Biochemist: The target is YqeC, a selenium-dependent hydroxylase accessory protein from Roseburia: MSYIISYVGAGGKTSSIYQDAAAFVNEGKKVMITTTTHMYVPKDRVFIDGREKSCEKLREEVAGILKKNGICVCGTILSDNKKTEIYAVGKCAGNDAVEEQQKMEPEKFKTLSVKQLTAVCKEADVVLIEADGAAHKAAKAPEAWEPAVYAQSNKVVIVMGLHAVGGSVDEVCHRPECVKEALDCDGAHLLTRTDLDVLMAVYEKKIGQQFPGMETERRYFIKSS

The binder is a nanobody, and its variants begin from this sequence: DVQLVESGGGLVQAGGSLRLSCAASGFTSSGLEESWGRQAPGKGREWVSGIKLKSGLTAYASSVKGRFTISRDNAKNTLYLQMNNLKPEDTALYYCARHDREGGKLDEYWGQGTQVTVSS

Backbone model:
């Protein structure tokens, strides 16, 4: 049975996912990374595209890669991106050539179907899910339909970027109107450390109402310079 | 001259209580928030709790929620931290901080701190 973690909030979710993935792989766990929203296709990890694949075929591909590599990223390539040839780009070809060829725009992927996701989750020891959109902002409050926590998650990690402190709501927040409501402020308001904790509490309350007893963890992401 | 002065630290046995105070003086504008932080020997600074000066909204680090209570007496310009059910891992230098808005920037002021030591 897989252990499933959804990552919600803003600044630092993808970084936290890859940091946690590396730690689990070092423990000998088979790790799958996916999303219920959107992520960039990684350059340095095996990506498995679920487009037009049966649940059985996708499950077999995921199982095979996890057995061989210990880690994979899986999702549905967005239709406006060129899909499978991304994978053939010469990052394997020799290294620093990547900087010269660079070339390809970062590709994005979205969620698998519910049936596909259910099928592939059982192949991993740990599944890490980016479960909230942040539009590259450092802090956030959720809309009515957010976060998109995968219902079978064992744990939710709520991420906020510490670099949001000192920035105005309009500048550094995703869903600035939701943030203004939560903090009773305007868009020029400068975020403080306390404000990030208020936003964390909003997420905790919402998750607890939707999934009683769900384990949550607050994570304040420190951006490296 | 602006100043934040902490008091109320000391030595206490595990399970005990302390109340910290932080007297603010010299601030001419309304502040945005005041907060408590702590630093254990050999460790980085840890934010503990904050209170928004206008709204009174409070927030707490997960490690202290339910045990610590932040409050403020606006008439006295004094911030408090009631610490209950203290644990050895709460041992640290506790300092208060204040954030004000100046122009488009967040200005930050710190006290020197008061030591809290929790014996097992």
């Amino acid at each position: 049975m897989s252990y499933i973690i959804s990552y919600v909030g803003a600044g630092g979710k993808t970084s936290s996912i890859y940091q946690d993935a590396a730690a689990f792989v070092n423990e000998g766990k088979k790790v799958m990374i996916t999303t219920t929203t959107h992520m960039y296709v990684p350059k340095d990890r095996v990506f498995i595209d679920g487009r037009e694949k049966s649940c059985e075929k996708l499950r077999e591909e995921v199982a095979g890669i996890l057995k061989k590599n210990g880690i994979c990223v899986c999702g549905t390539i967005l239709s406006d991106n060129k899909k499978t040839e991304i994978y053939a780009v010469g990052k394997c070809a020799g290294n620093d050539a990547v900087e010269e060829q660079q070339k390809m725009e970062p590709e994005k992927f979205k969620t698998l179907s519910v049936k596909q996701l259910t099928a592939v989750c059982k192949e991993a020891d740990v599944v890490l899910i980016e479960a909230d959109g942040a539009a590259h902002k450092a802090a956030k409050a959720p809309e009515a339909w957010e976060p998109a926590v995968y219902a079978q998650s064992n744990k939710v990690v709520i991420v906020m970027g510490l670099h949001a402190v000192g920035g105005s709501v309009d500048e550094v927040c995703h869903r600035p109107e939701c943030v203004k409501e939560a903090l009773d402020c305007d868009g020029a308001h400068l975020l403080t450390r306390t404000d990030l904790d208020v936003l964390m509490a909003v997420y905790e309350k919402k998750i607890g109402q939707q999934f009683p007893g769900m384990e949550t963890e607050r994570r304040y992401f420190i951006k490296s310079s | 001259d602006v100043q934040l002065v902490e008091s109320g630290g000391g030595l206490v046995q595990a399970g005990g209580s302390l109340r910290l105070s932080c007297a603010a003086s010299g601030f001419t504008s309304s502040g945005l928030e005041e907060s408590w932080g702590r630093q254990a020997p050999g460790k980085g600074r840890e934010w503990v709790s904050g209170i928004k000066l206008k709204s009174g909204l409070t927030a707490y680090a997960s490690s202290v929620k339910g045990r610590f209570t932040i409050s403020r007496d606006n008439a006295k310009n004094t911030l408090y931290l009631q610490m209950n059910n203290l644990k050895p891992e709460d041992t640290a230098l506790y300092y208060c901080a204040r954030h004000d808005r100046e122009g488009g920037k967040l200005d930050e002021y710190w006290g020197q701190g008061t030591q809290v030591t929790v014996s097992s």

Where does it sit?

Structural biologist: On a target loop that includes Ala188, Leu190 and Thr192, and on the following helix, with Arg193, Thr194, Asp195 and Asp197. All three CDRs and part of the framework take part. Numbering runs sequentially along each chain, without an antibody scheme. Every structure and outcome here is a model's prediction, plausible but untested by experiment.

Biochemist: The starting design is the current lead, then. What happens with glycine in place of Lys105, in CDR3?

Structural biologist: It scores far below the current lead. The lysine only grazes target Leu190, yet the variant cannot be placed reliably. So little contact hardly explains that, though glycine may make the loop too flexible.

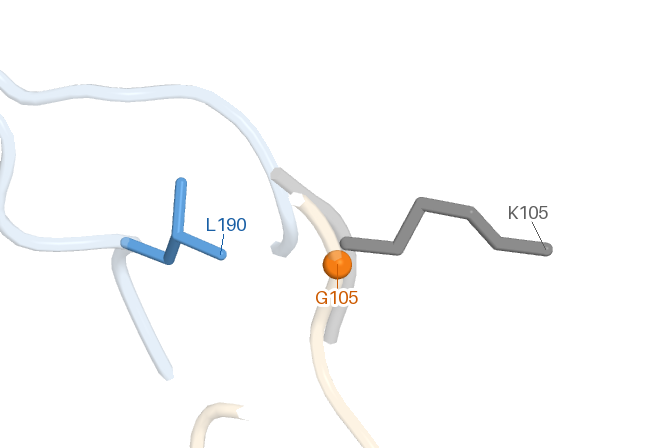
Glycine in place of binder Lys105 near target Leu190, with the old side chain gray, the new residue orange and the target blue. Dashes in these pictures mark polar contacts in a single prediction; only those that persist from model to model count as bonds in the text.

Biochemist: And methionine in place of Arg101, in the same loop?

Structural biologist: That also scores far below the current lead. Arginine hydrogen-bonds to the backbone of target Ala188 and rests against Leu190. With methionine, no dependable pose emerges. Its side chain could cover a leucine but cannot donate a hydrogen bond, which is probably the important loss.

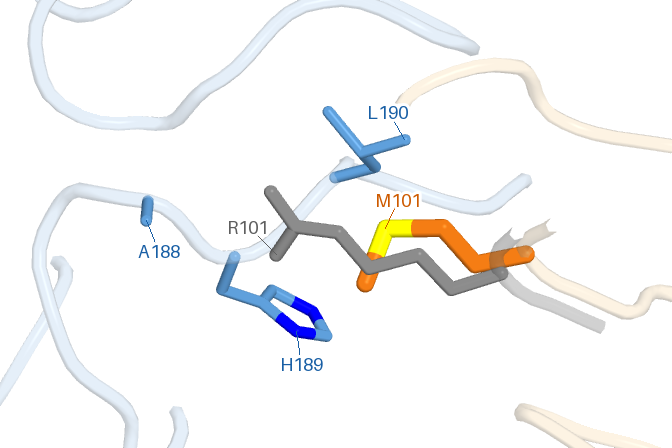
Methionine in place of binder Arg101, with target Ala188, His189 and Leu190.

Biochemist: What about histidine in place of Glu33, in CDR1?

Structural biologist: The variant scores far below the current lead. Glutamate hydrogen-bonds to target Thr192 and Thr194, where the loop meets the helix. Histidine leaves the binder's position uncertain; perhaps its rigid ring fits poorly against those threonines.

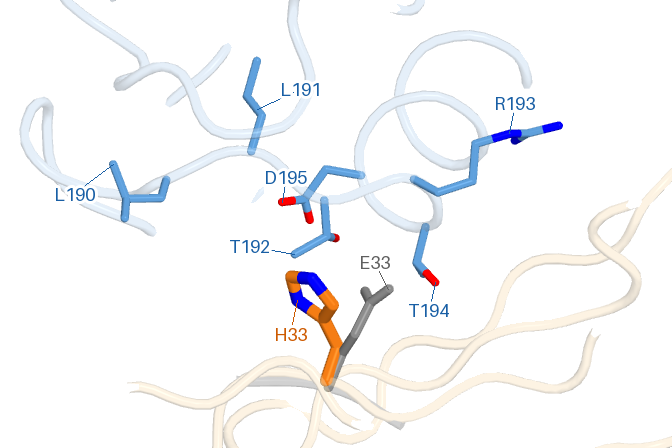
Histidine in place of binder Glu33, laid onto the earlier pose, with target Leu190 through Asp195.

Biochemist: How does tryptophan in place of Leu32 do, together with isoleucine in place of Thr58?

Structural biologist: Together they score far below the current lead. Leu32 in CDR1 just brushes target Leu190, as Thr58 in CDR2 does target Val198. The variant has no trustworthy pose. Added hydrophobic bulk may disturb these edges, but the trial cannot separate the changes.

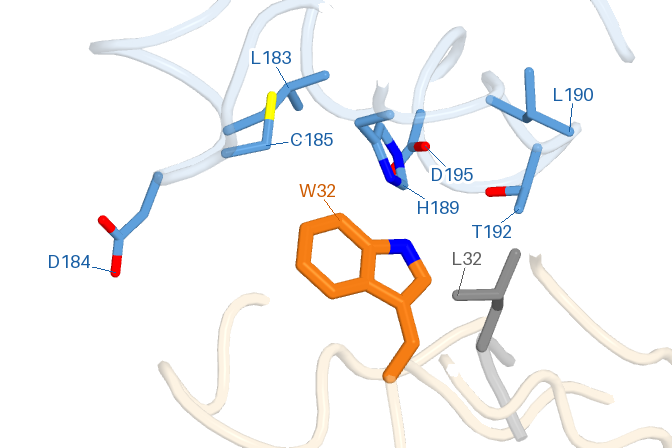
Tryptophan in place of binder Leu32, with target residues including Leu183, His189, Leu190 and Thr192.

Biochemist: Back in CDR1, what does leucine in place of Glu33 do?

Structural biologist: It scores below the current lead, though less severely than histidine. Leucine has no polar group to replace glutamate's hydrogen bonds to the target threonines. That may be the cost, but the pose is too uncertain to show new contacts.

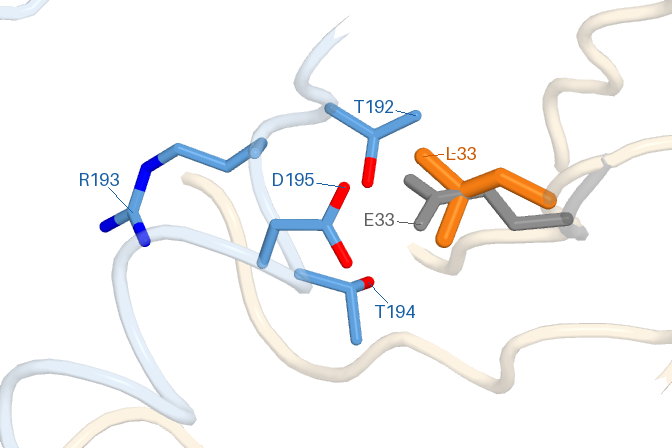
Leucine in place of binder Glu33, laid onto the earlier pose, with target Thr192 through Asp195.

Biochemist: Suppose we combine valine in place of Ala59 with aspartate in place of Lys105?

Structural biologist: This pair scores far below the current lead. Ala59 in CDR2 lies against target Asp197, while Lys105 skims target Leu190. The variant lacks a reliable placement. Branched valine might crowd the helix, or the charge reversal might unsettle CDR3.

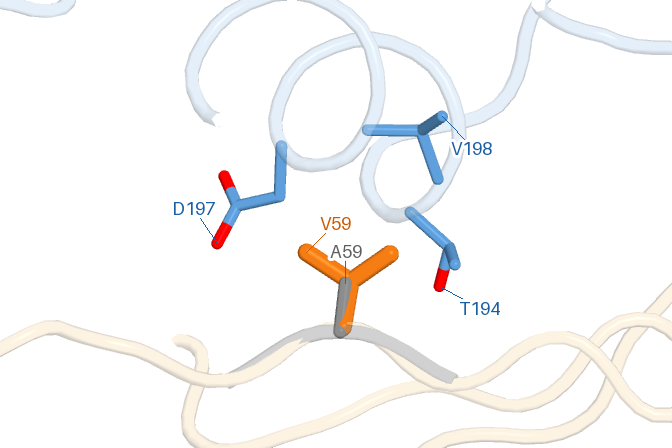
Valine in place of binder Ala59, laid onto the earlier pose, with target Thr194, Asp197 and Val198.

Biochemist: And asparagine in place of Ala59, alone?

Structural biologist: Again the design scores far below the current lead. Alanine's contact with target Asp197 gives way to an unresolved pose. Both larger residues appear in poor variants, so I infer that there is little room beside the helix.

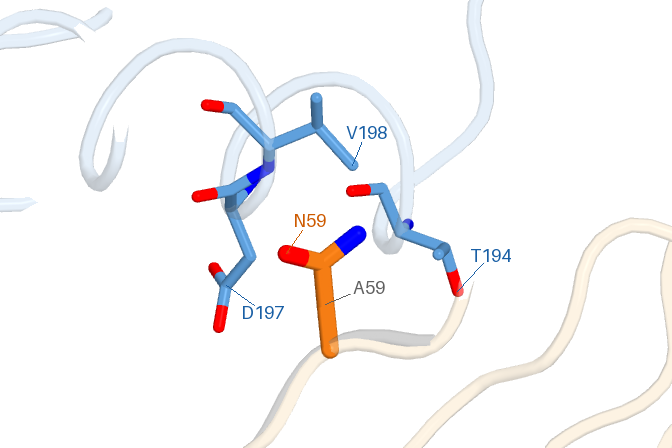
Asparagine in place of binder Ala59, laid onto the earlier pose, with target Thr194, Asp197 and Val198.

Biochemist: What comes of lysine in place of Arg101 plus alanine in place of Asp107, both in CDR3?

Structural biologist: The combination scores above the current lead and replaces it, so both changes carry forward. Like arginine, lysine hydrogen-bonds to the backbone of target Ala188 and lies along Leu190, as suits a long chain with a donor at its tip. Binder position 107 makes no lasting target contact before or after. The contacts therefore don't explain the gain, and neither change can take sole credit.

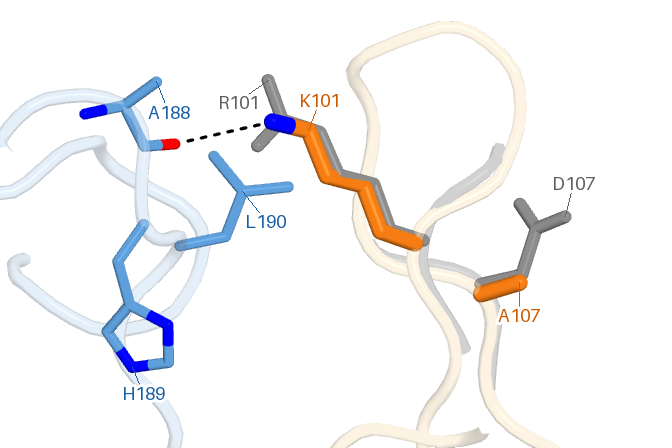
Lysine in place of binder Arg101 and alanine in place of Asp107, with target Ala188, His189 and Leu190.

Biochemist: From there, how about asparagine in place of Gly50 and proline in place of Lys101?

Structural biologist: That trial scores far below the current lead. Gly50 in CDR2 only just reaches target Thr194, and binder Lys101 supplies the bond to target Ala188. No convincing pose remains. Proline cannot donate that bond and constrains the loop, although crowding by asparagine could also contribute.

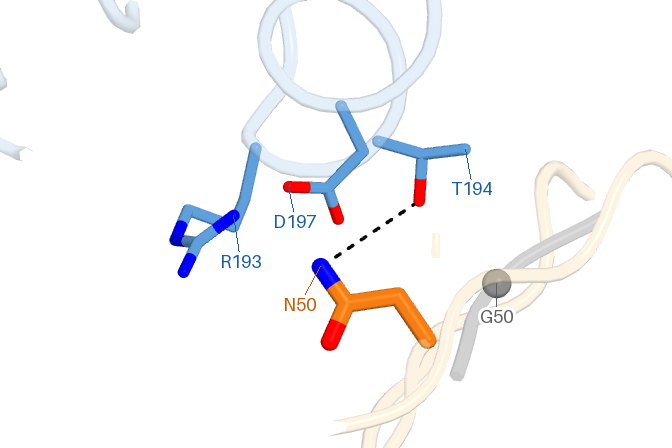
Asparagine in place of binder Gly50, with target Arg193, Thr194 and Asp197.

Biochemist: What about threonine in place of Glu33?

Structural biologist: It scores above the current lead, and the change is kept. Threonine retains the hydrogen bond to target Thr192 and sits against both Thr192 and Thr194, though the bond to Thr194 goes. Nearby, binder Leu32 and His99 now meet target Thr192. Binder Lys52 gives up its bond to Thr192 and its contact with Thr194, and gains contact with target Leu183. A compact polar residue may let its neighbours settle closer, combining size and bonding in a way that histidine and leucine cannot.

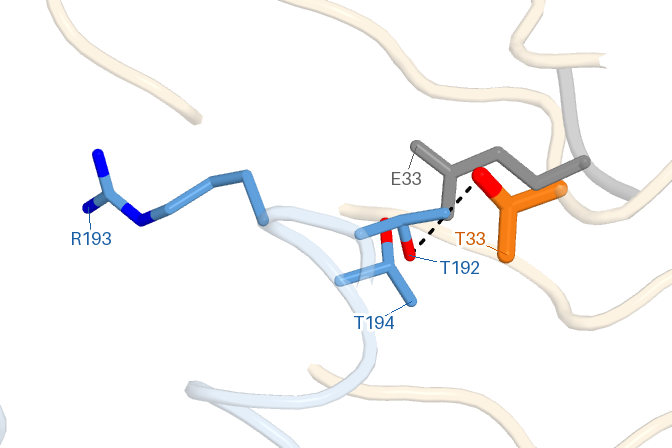
Threonine in place of binder Glu33, with target Thr192, Arg193 and Thr194.

Biochemist: In CDR2, what does aspartate in place of Ser55 do?

Structural biologist: The result scores far below the current lead. Serine sits against target Asp184, so the change would bring two negative charges together. Repulsion is a reasonable inference, though the variant's placement is unclear.

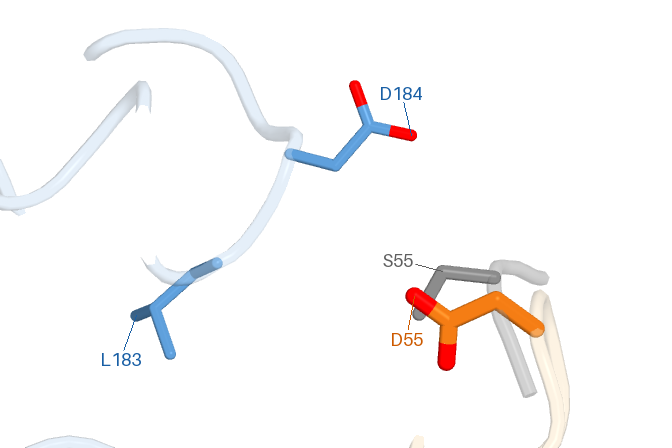
Aspartate in place of binder Ser55, with target Leu183 and Asp184.

Biochemist: And methionine in place of Glu34, with asparagine in place of Lys52?

Structural biologist: Those changes score below the current lead. Lys52 in CDR2 forms a salt bridge with target Asp195 and leans on Leu183. The shorter, neutral asparagine loses both, making only faint contact with target His189, Thr194 and Asp195. In CDR1, Glu34 has no persistent contact, and methionine scarcely reaches target Thr194. The lost salt bridge is a plausible cause, but it isn't isolated.

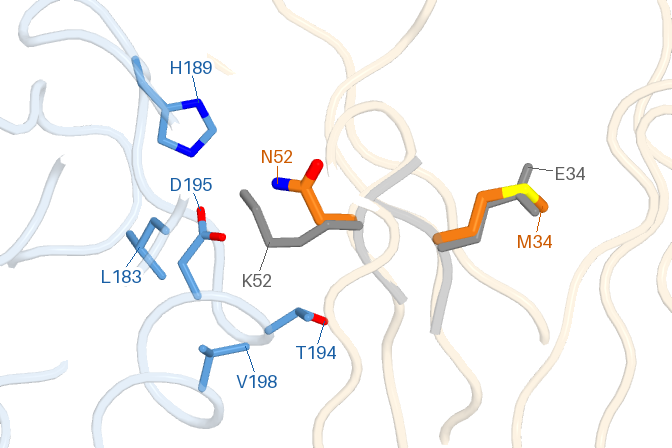
Asparagine in place of binder Lys52 and methionine in place of Glu34, with target Leu183, His189, Thr194, Asp195 and Val198.

Biochemist: How does lysine in place of Ser55 fare?

Structural biologist: It scores below the current lead. Lysine keeps the contact with target Asp184 and adds a salt bridge to it, while binder Leu57 gains contact with target Val198. These contacts don't account for the drop. Possibly, restraining and desolvating a long charged chain costs more than the bridge returns.

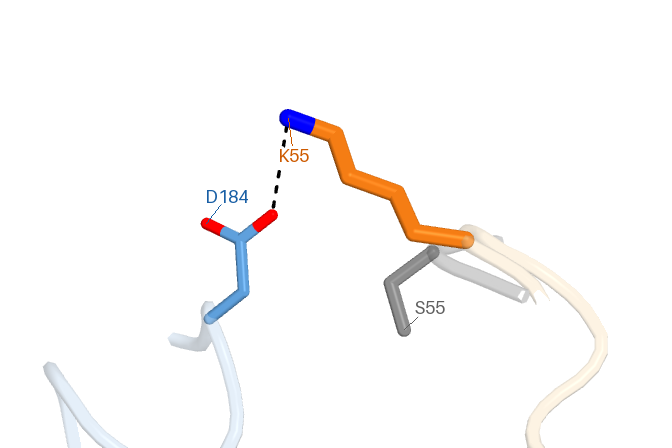
Lysine in place of binder Ser55, with target Asp184.

Biochemist: What about valine in place of His99, in CDR3?

Structural biologist: With valine, the design scores below the current lead. Histidine rests on target Thr192, which the shorter valine hardly reaches. Binder Thr33 also loses its hydrogen bond to Thr192, although binder Leu106 gains contact with target Val165. The histidine seems to support the arrangement around that target threonine.

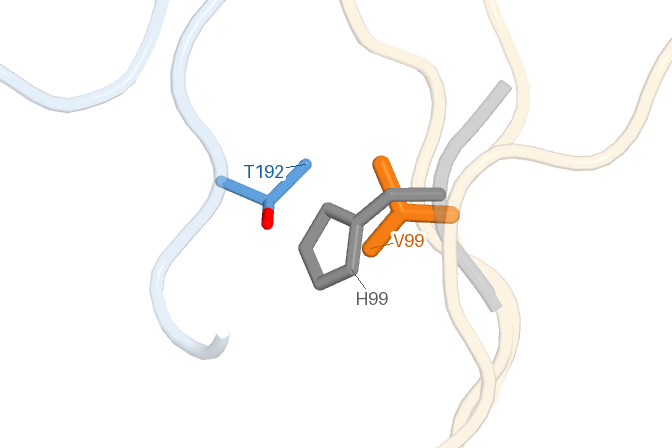
Valine in place of binder His99, with target Thr192.

Biochemist: Which design comes out best overall?

Structural biologist: The one with threonine in place of Glu33, lysine in place of Arg101 and alanine in place of Asp107: DVQLVESGGGLVQAGGSLRLSCAASGFTSSGLTESWGRQAPGKGREWVSGIKLKSGLTAYASSVKGRFTISRDNAKNTLYLQMNNLKPEDTALYYCARHDKEGGKLAEYWGQGTQVTVSS

It scores far above the starting design, and its interface is predicted with moderate confidence.

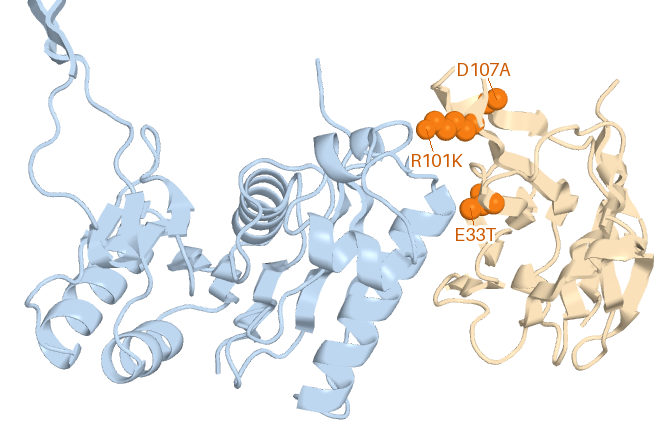
The whole final complex, with the target pale blue, the binder pale orange and side chains that differ from the start as orange spheres.

Biochemist: So what does this target want from a binder?

Structural biologist: The predictions favor a close fit around target Thr192, with a small hydrogen-bonding residue at binder position 33, flanked by Leu32 and His99. They favor a long, positively charged donor at 101 for target Ala188 and Leu190, and probably lysine at 52 for target Asp195 and Leu183. Small residues suit the binder's other sensitive spots: serine at 55 beside target Asp184, and alanine at 59 against target Asp197 and Val198. In the framework, Trp47 covers the target helix and Tyr60 hydrogen-bonds through its backbone to target Arg218, though no trial varies either.

The predictions disfavor histidine or leucine at binder position 33, losing the donor at 101, extra bulk at 59, valine at 99 and glycine at 105. At 55, they prefer neutral serine to either charged residue tried, especially the negative one.